Interviewer: An arginine on a strand of this bacterial peptidase meets two glutamates of a 69-residue minibinder.

The target reads: MIKYILHGGETKRNSIHNKNFFKEMVKGVKMPRILVVCFSKPKKTWPEEFEWEKKKFTHIKKKIEFILADDDPEIFSKQVKRADTIYIKGGDNRLLIDKIKKTNNLEKLFRGKIVAGSSAGANVLSKYYYVRGKKRIEKGMGILPIKVFVHYSKKWAKEFKSLKEYKEDLEIYKIPETKYLIIRK

The starting binder reads: DIDLSDVEDDEEEVSSSSPFFSSSSDDGETITVEPLSIGGRTRYRFRRRRDGEEVELPPMPLSAALRLL

A model of the two together, with the target as the first chain:
Amino acid sequence: MIKYILHGGETKRNSIHNKNFFKEMVKGVKMPRILVVCFSKPKKTWPEEFEWEKKKFTHIKKKIEFILADDDPEIFSKQVKRADTIYIKGGDNRLLIDKIKKTNNLEKLFRGKIVAGSSAGANVLSKYYYVRGKKRIEKGMGILPIKVFVHYSKKWAKEFKSLKEYKEDLEIYKIPETKYLIIRK
Amino acid sequence: DIDLSDVEDDEEEVSSSSPFFSSSSDDGETITVEPLSIGGRTRYRFRRRRDGEEVELPPMPLSAALRLL
Repeated sequence: MIKYILHGGETKRNSIHNKNFFKEMVKGVKMPRILVVCFSKPKKTWPEEFEWEKKKFTHIKKKIEFILADDDPEIFSKQVKRADTIYIKGGDNRLLIDKIKKTNNLEKLFRGKIVAGSSAGANVLSKYYYVRGKKRIEKGMGILPIKVFVHYSKKWAKEFKSLKEYKEDLEIYKIPETKYLIIRK
Repeated sequence: DIDLSDVEDDEEEVSSSSPFFSSSSDDGETITVEPLSIGGRTRYRFRRRRDGEEVELPPMPLSAALRLL
């Protein structure tokens, strides 16, 4: 059983949905170990991104160990095995997928874990997703055989239809900013 | 198709009760819709279990939950 949490982006916004998104990452774990995956950002910024993400958990009354993910696949695999939660932060979709794909058998490594992804982090777990800034459909890892449209709002209805009609008929999700959903498989 | 656009920015969940709607199909699909009290209003949590997989959505207004049925 893996608990996937797919988030629509904008974790900085003061919203009950965002607070609950972070609570779900630690739910059922007494002393959570959270692996923060900053692969979507330039490597030189990872220490600052890591400190920023730790602040998102301050409303949670648990002792949390935070681990900054290493992009060496051997080290990353060991970090995943040690963690309770893998949190994949948003940013550049291509930068993220190019780094995370270097690790073999990710779904097996994720067994028994919470895997949370925001924006690009949700996209990478899906099979197909829409990139608003590039106005195109891109392919994720396909760990979840789904389509996702993050940062969704009604002004993207035409682009959403194009994603829905793209290739296979897969279950598809519109995920507005701050909102999340849970898939347990 | 699952659309989270109708989920409102509401107060924290206060309580839950027995399912408002529950169904099972011969294909092993189970759907539950659970009422929750949030800020003095009733909201509904949709869950669908199918082939060993569960999808859970955040609480939503009744009309949004009904559109998923």

How do they fit together?

Designer: Binder Glu54 and Glu56 form salt bridges with that arginine, Arg184, while the binder's N-terminal loop pairs with target Ile172 and Lys174. Residues numbered above 69 are always the target's. All structures and binding outcomes here are computed, with nothing measured experimentally.

Interviewer: The first mutant changes aspartate 9 to tryptophan and arginine 48 to asparagine. Asp9 hydrogen-bonds to target His17, and Arg48 pairs with Glu171. What happens?

Designer: Predicted binding is greatly reduced, and no reliable pose emerges. Losing either polar contact could be responsible.

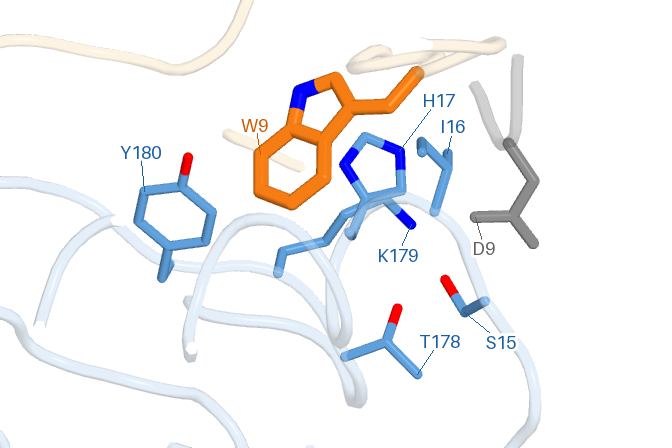
Aspartate 9 to tryptophan, overlaid on the baseline pose near target His17, with the old side chain gray, the new orange and target residues blue. Each close-up shows one of several predicted models, with close polar atoms joined by dashes; the text follows the consensus of the predictions, so the two can differ.

Interviewer: And glutamate 11 to arginine with glutamate 54 to leucine? Glu11 grazes target Ile16, while Glu54 holds Arg184.

Designer: The modelled interaction gets much weaker. Arg11 makes no lasting contact. Leu54 keeps the backbone hydrogen bond but cannot form a salt bridge, which may contribute.

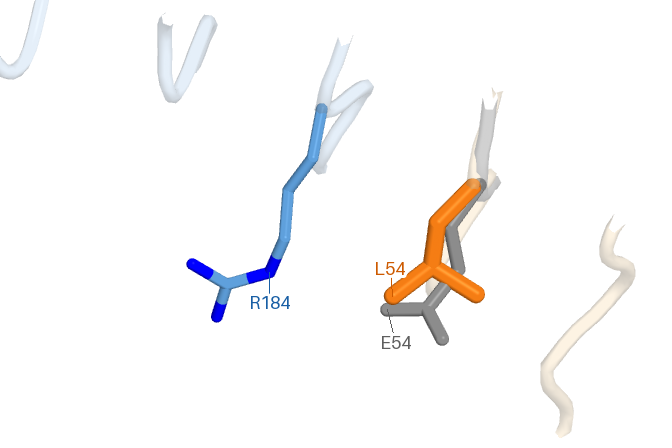
Glutamate 54 to leucine, beside target Arg184.

Interviewer: What about serine 5 to tyrosine and arginine 50 to lysine? Ser5 brushes Tyr152 and Pro176, and Arg50 pairs with Glu171.

Designer: This badly underperforms in silico, leaving the placement uncertain. Tyrosine may crowd the loop, or lysine may reach Glu171 poorly.

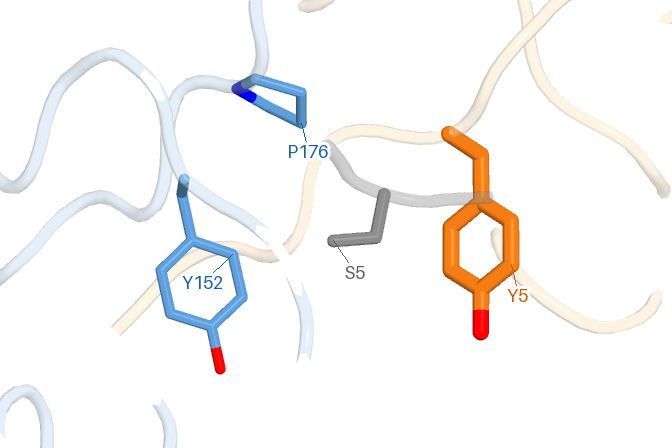
Serine 5 to tyrosine, overlaid on the baseline pose near target Tyr152 and Pro176.

Interviewer: Next come serine 37 to threonine, glutamate 53 to leucine and methionine 60 to leucine. Only Glu53 steadily touches the target, at Ile183 and Lys185.

Designer: Together they are predicted to strengthen binding, and become the baseline, the design to beat. Leu53 adds Pro145 to those contacts, while Thr37 and Leu60 stay off the interface. Nonpolar packing plausibly helps, though no change is isolated.

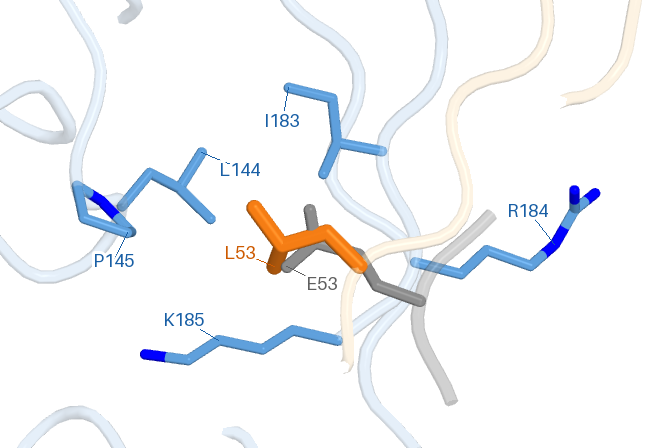
Glutamate 53 to leucine, among target Pro145, Ile183 and Lys185.

Interviewer: Then aspartate 3 to glutamate, leucine 53 to aspartate and glutamate 56 to tyrosine? Asp3 pairs with Lys174, Leu53 covers the Pro145 patch, and Glu56 contacts Ile182 and Arg184.

Designer: That is far inferior by the score, with no dependable pose. Disturbed salt bridges could contribute, as could lost packing.

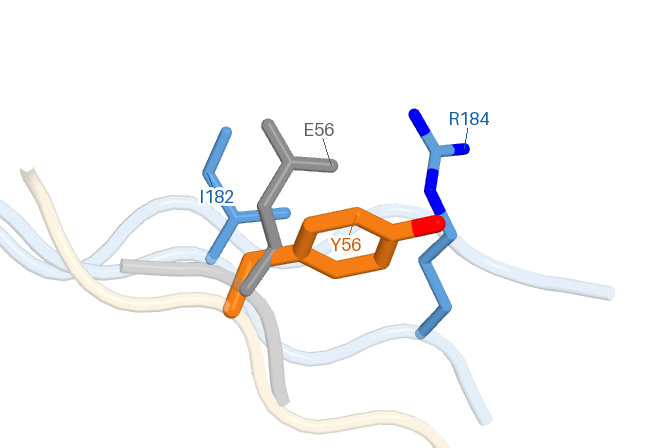
Glutamate 56 to tyrosine, beside target Ile182 and Arg184.

Interviewer: How about aspartate 3 to isoleucine, arginine 50 to histidine and glycine 52 to valine? The first two pair with Lys174 and Glu171, and Gly52 skims Arg184 and Lys185.

Designer: Predicted binding falls sharply. Ile3 rests against Lys174, His50 hydrogen-bonds to Glu171, and Val52 meets Lys185. These apparently cannot replace two salt bridges.

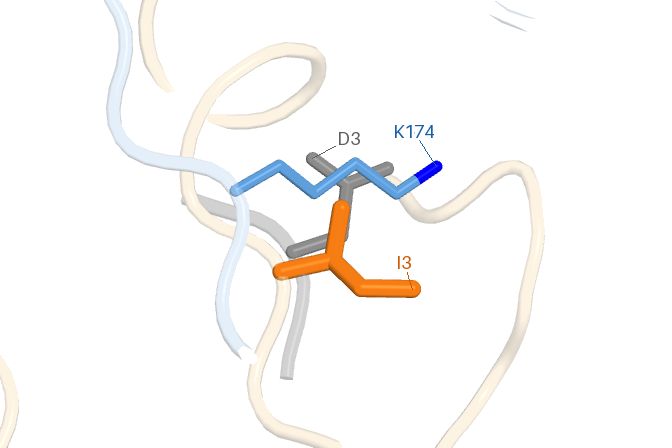
Aspartate 3 to isoleucine, beside target Lys174.

Interviewer: And proline 35 to alanine with alanine 65 to valine? Neither has a stable target contact.

Designer: Predicted binding is improved, so both join the baseline. The new residues also sit outside the interface, and contacts don't explain the gain.

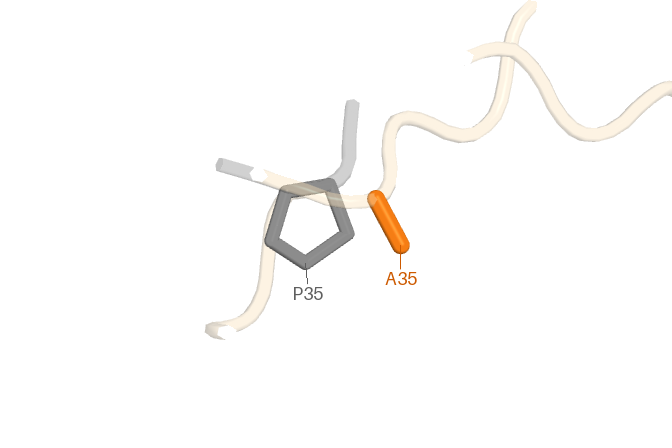
Proline 35 to alanine, with no target residue nearby.

Interviewer: What of leucine 4 to tyrosine and glutamate 54 to arginine? Leu4 bonds to Lys174's backbone and lies against Lys179, Tyr180 and Leu181. Glu54 pairs with Arg184.

Designer: They are predicted to weaken binding greatly, and no clear pose results. Tyrosine may be too large, and Arg54 would face another positive charge.

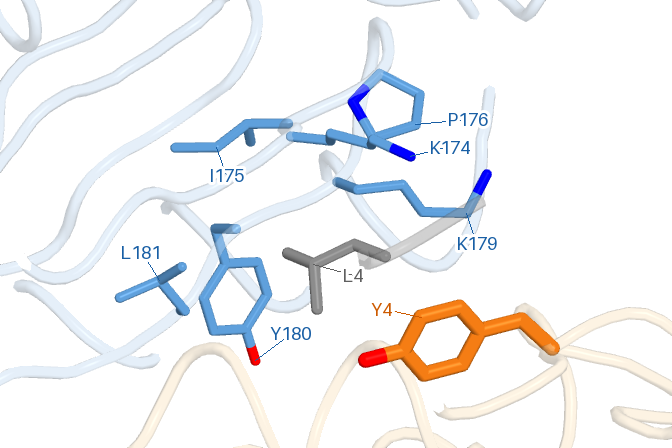
Leucine 4 to tyrosine, overlaid on the baseline pose near target Lys179, Tyr180 and Leu181.

Interviewer: Glutamate 11 to aspartate and leucine 57 to alanine? The originals lightly touch target Ile16 and Leu181, respectively.

Designer: The modelled interaction gets weaker. Both light contacts persist, but binder Leu4 loses Lys179 and Tyr180, suggesting an indirect effect.

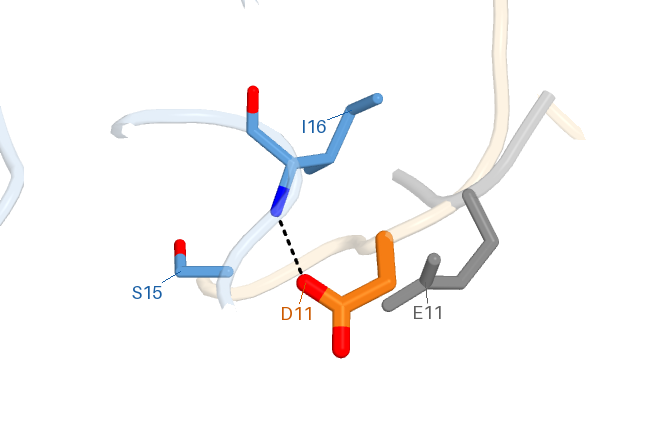
Glutamate 11 to aspartate, near target Ser15 and Ile16.

Interviewer: Now take leucine 4 to lysine, leucine 53 to methionine and leucine 57 to aspartate. Leu4 and Leu53 occupy their patches, and Leu57 grazes Leu181.

Designer: Predicted binding is much reduced. Met53 still packs, even adding Ile146, but Lys4 and Asp57 disengage and the binder shifts. Charges probably suit the surface around Leu181 poorly.

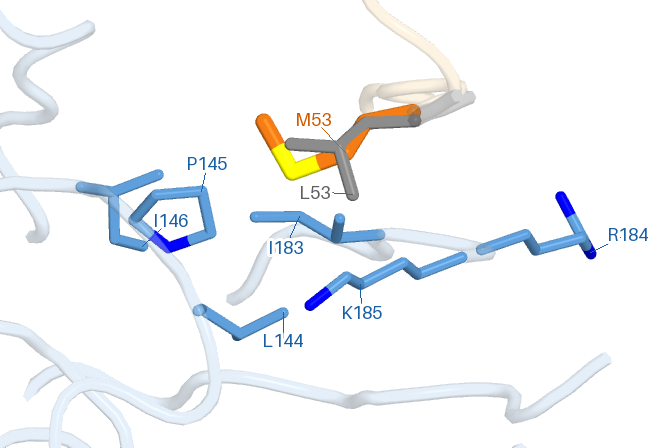
Leucine 53 to methionine, among target Pro145, Ile146 and Ile183.

Interviewer: And isoleucine 2 to valine with glutamate 56 to lysine? Ile2 lies on Tyr173, with backbone bonds to Ile172 and Lys174. Glu56 holds Ile182 and Arg184.

Designer: The mutant heavily underperforms in silico and lacks a trustworthy pose. Valine offers less packing surface, and Arg184 may repel lysine.

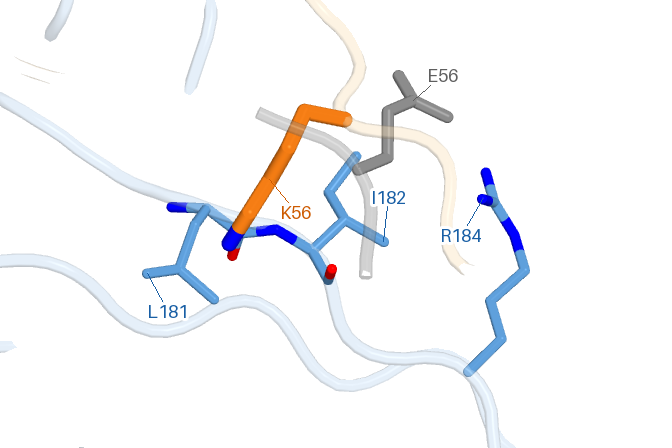
Glutamate 56 to lysine, overlaid on the baseline pose near target Ile182 and Arg184.

Interviewer: What about isoleucine 2 to serine and leucine 53 to glutamine, at the Tyr173 and Pro145 contacts?

Designer: The modelled interaction weakens greatly. Ser2 and Leu4 lose their backbone bonds to Lys174, and Gln53 only skims its patch. A loosened N-terminal loop is a plausible cause.

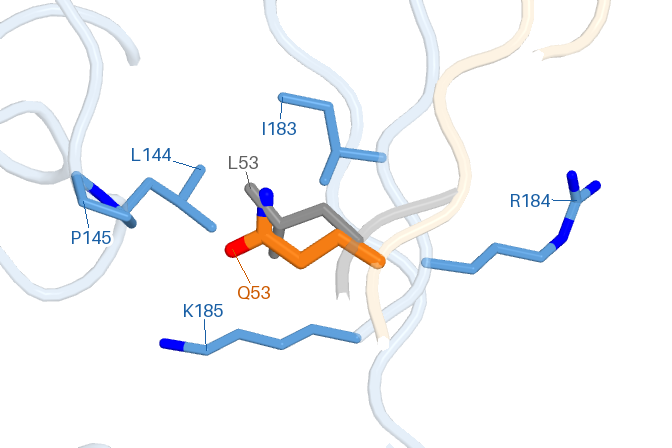
Leucine 53 to glutamine, near target Pro145, Ile183 and Lys185.

Interviewer: Arginine 48 to asparagine and arginine 50 to asparagine? Both arginines pair with Glu171.

Designer: That is inferior by the score. Neither asparagine holds the target, probably because they are short and uncharged.

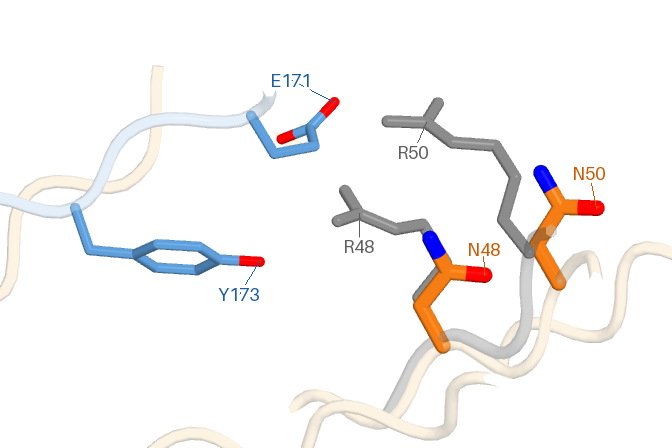
Arginines 48 and 50 to asparagine, near target Glu171 and Tyr173.

Interviewer: Then glutamate 8 to isoleucine and arginine 48 to lysine? Glu8's backbone bonds to target His17, and Arg48 pairs with Glu171.

Designer: Predicted binding is essentially unchanged, so the baseline stays. Ile8 merely brushes that histidine. Lys48 keeps the salt bridge, suggesting either positive side chain serves.

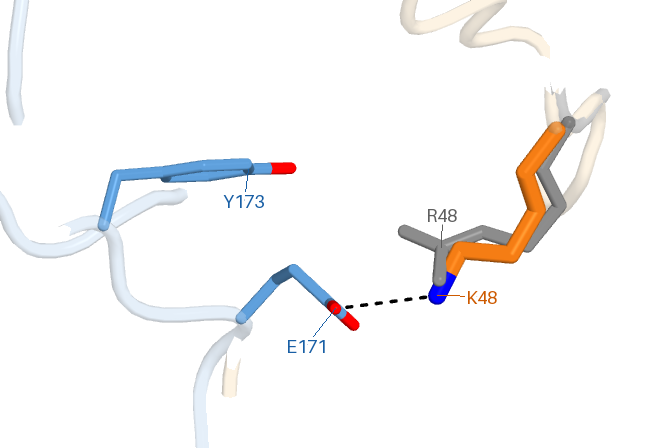
Arginine 48 to lysine, near target Glu171 and Tyr173.

Interviewer: How about leucine 53 to serine and glutamate 56 to tryptophan? Leu53 covers the Pro145 patch, and Glu56 contacts Ile182 and Arg184.

Designer: It roughly ties in silico and isn't kept. Ser53 makes little contact, while Trp56 retains the backbone bond and lies against Ile182 and Arg184. That packing may offset the losses, which include both salt bridges to Arg184.

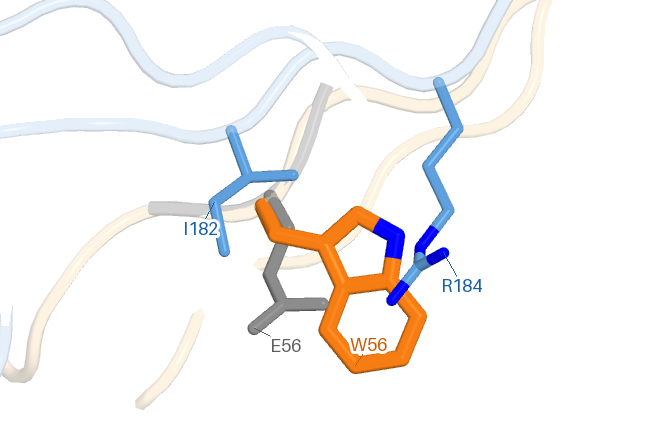
Glutamate 56 to tryptophan, beside target Ile182 and Arg184.

Interviewer: And isoleucine 2 to leucine with leucine 4 to isoleucine? Both bond to the target's backbone, while touching Tyr173 and the Leu181 patch, respectively.

Designer: The modelled interaction is about as strong, and the baseline stands. Those backbone bonds disappear, but Leu2 keeps Tyr173, and Ile4 meets Ile175, Pro176, Lys179 and Tyr180. Similar hydrophobic packing seems sufficient.

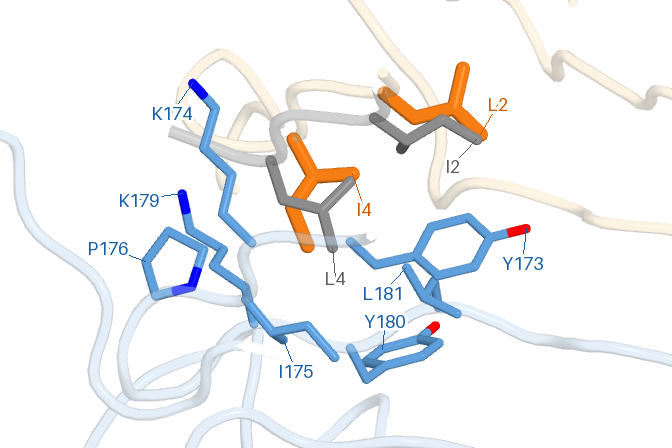
Isoleucine 2 to leucine and leucine 4 to isoleucine, near target Tyr173, Pro176 and Tyr180.

Interviewer: What of glutamate 12 to aspartate and arginine 47 to valine? Glu12 has no lasting contact, and Arg47 sits near Arg184.

Designer: This outperforms the baseline in silico and replaces it. Neither new residue steadily touches the target, but binder Asp1 gains Phe160 and Ile2 gains Glu171. Relieving repulsion between the arginines is a likely reason, though Asp12 may contribute.

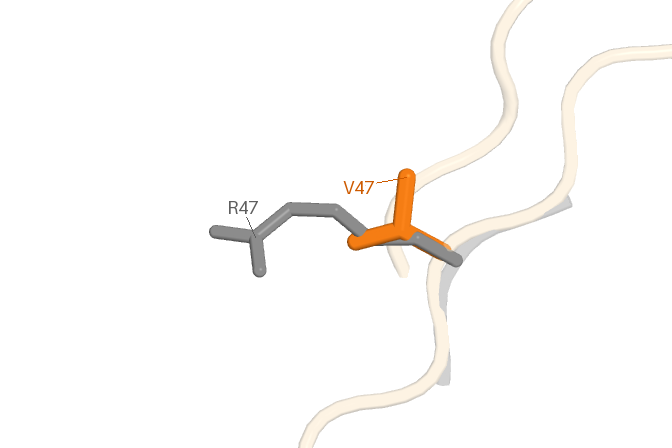
Arginine 47 to valine, with no target residue close enough to show.

Interviewer: And leucine 4 to histidine with glutamate 54 to aspartate? Leu4 holds Lys174 and the Leu181 patch, while Glu54 pairs with Arg184.

Designer: Predicted binding drops steeply. His4 disengages, Asp54 keeps only its backbone bond, and binder Asp1 loses Phe160 and Lys164. Histidine may be too polar, and aspartate too short.

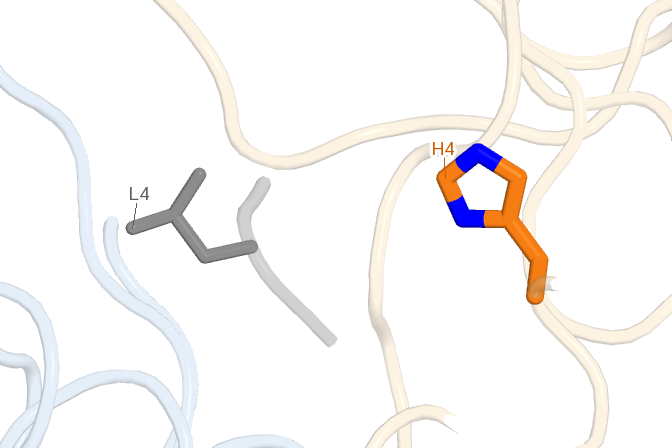
Leucine 4 to histidine, with the baseline binder overlaid on the new pose and no target residue nearby.

Interviewer: Which design comes out best?

Designer: The one carrying Asp12, Ala35, Thr37, Val47, Leu53, Leu60 and Val65. It is far superior to the start by the score, with a confidently predicted interface.

Its sequence is: DIDLSDVEDDEDEVSSSSPFFSSSSDDGETITVEALTIGGRTRYRFVRRRDGLEVELPPLPLSAVLRLL

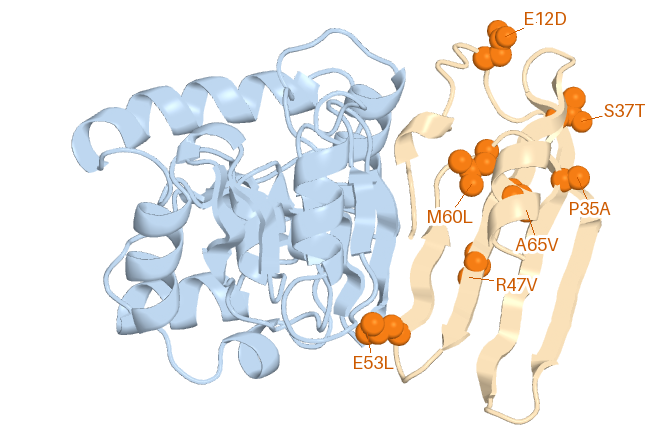
The final complex, with the target pale blue, the binder pale orange and changed side chains as orange spheres.

Interviewer: So what does this target want?

Designer: The predictions favor backbone pairing along two target stretches, Ile172 to Lys174 and Ile182 to Arg184. They favor leucine or isoleucine at binder positions 2 and 4, acids at 1 and 3 facing Lys164 and Lys174, and positive side chains facing Glu171: arginine at 50, and arginine or lysine at 48. Glutamate suits 54. Leu53 with Glu56 fits alongside it, although serine with tryptophan does about as well.

They disfavor polar or aromatic residues at 4 and positive charges near Arg184. Because every mutant combines changes, these preferences for single positions remain inferences.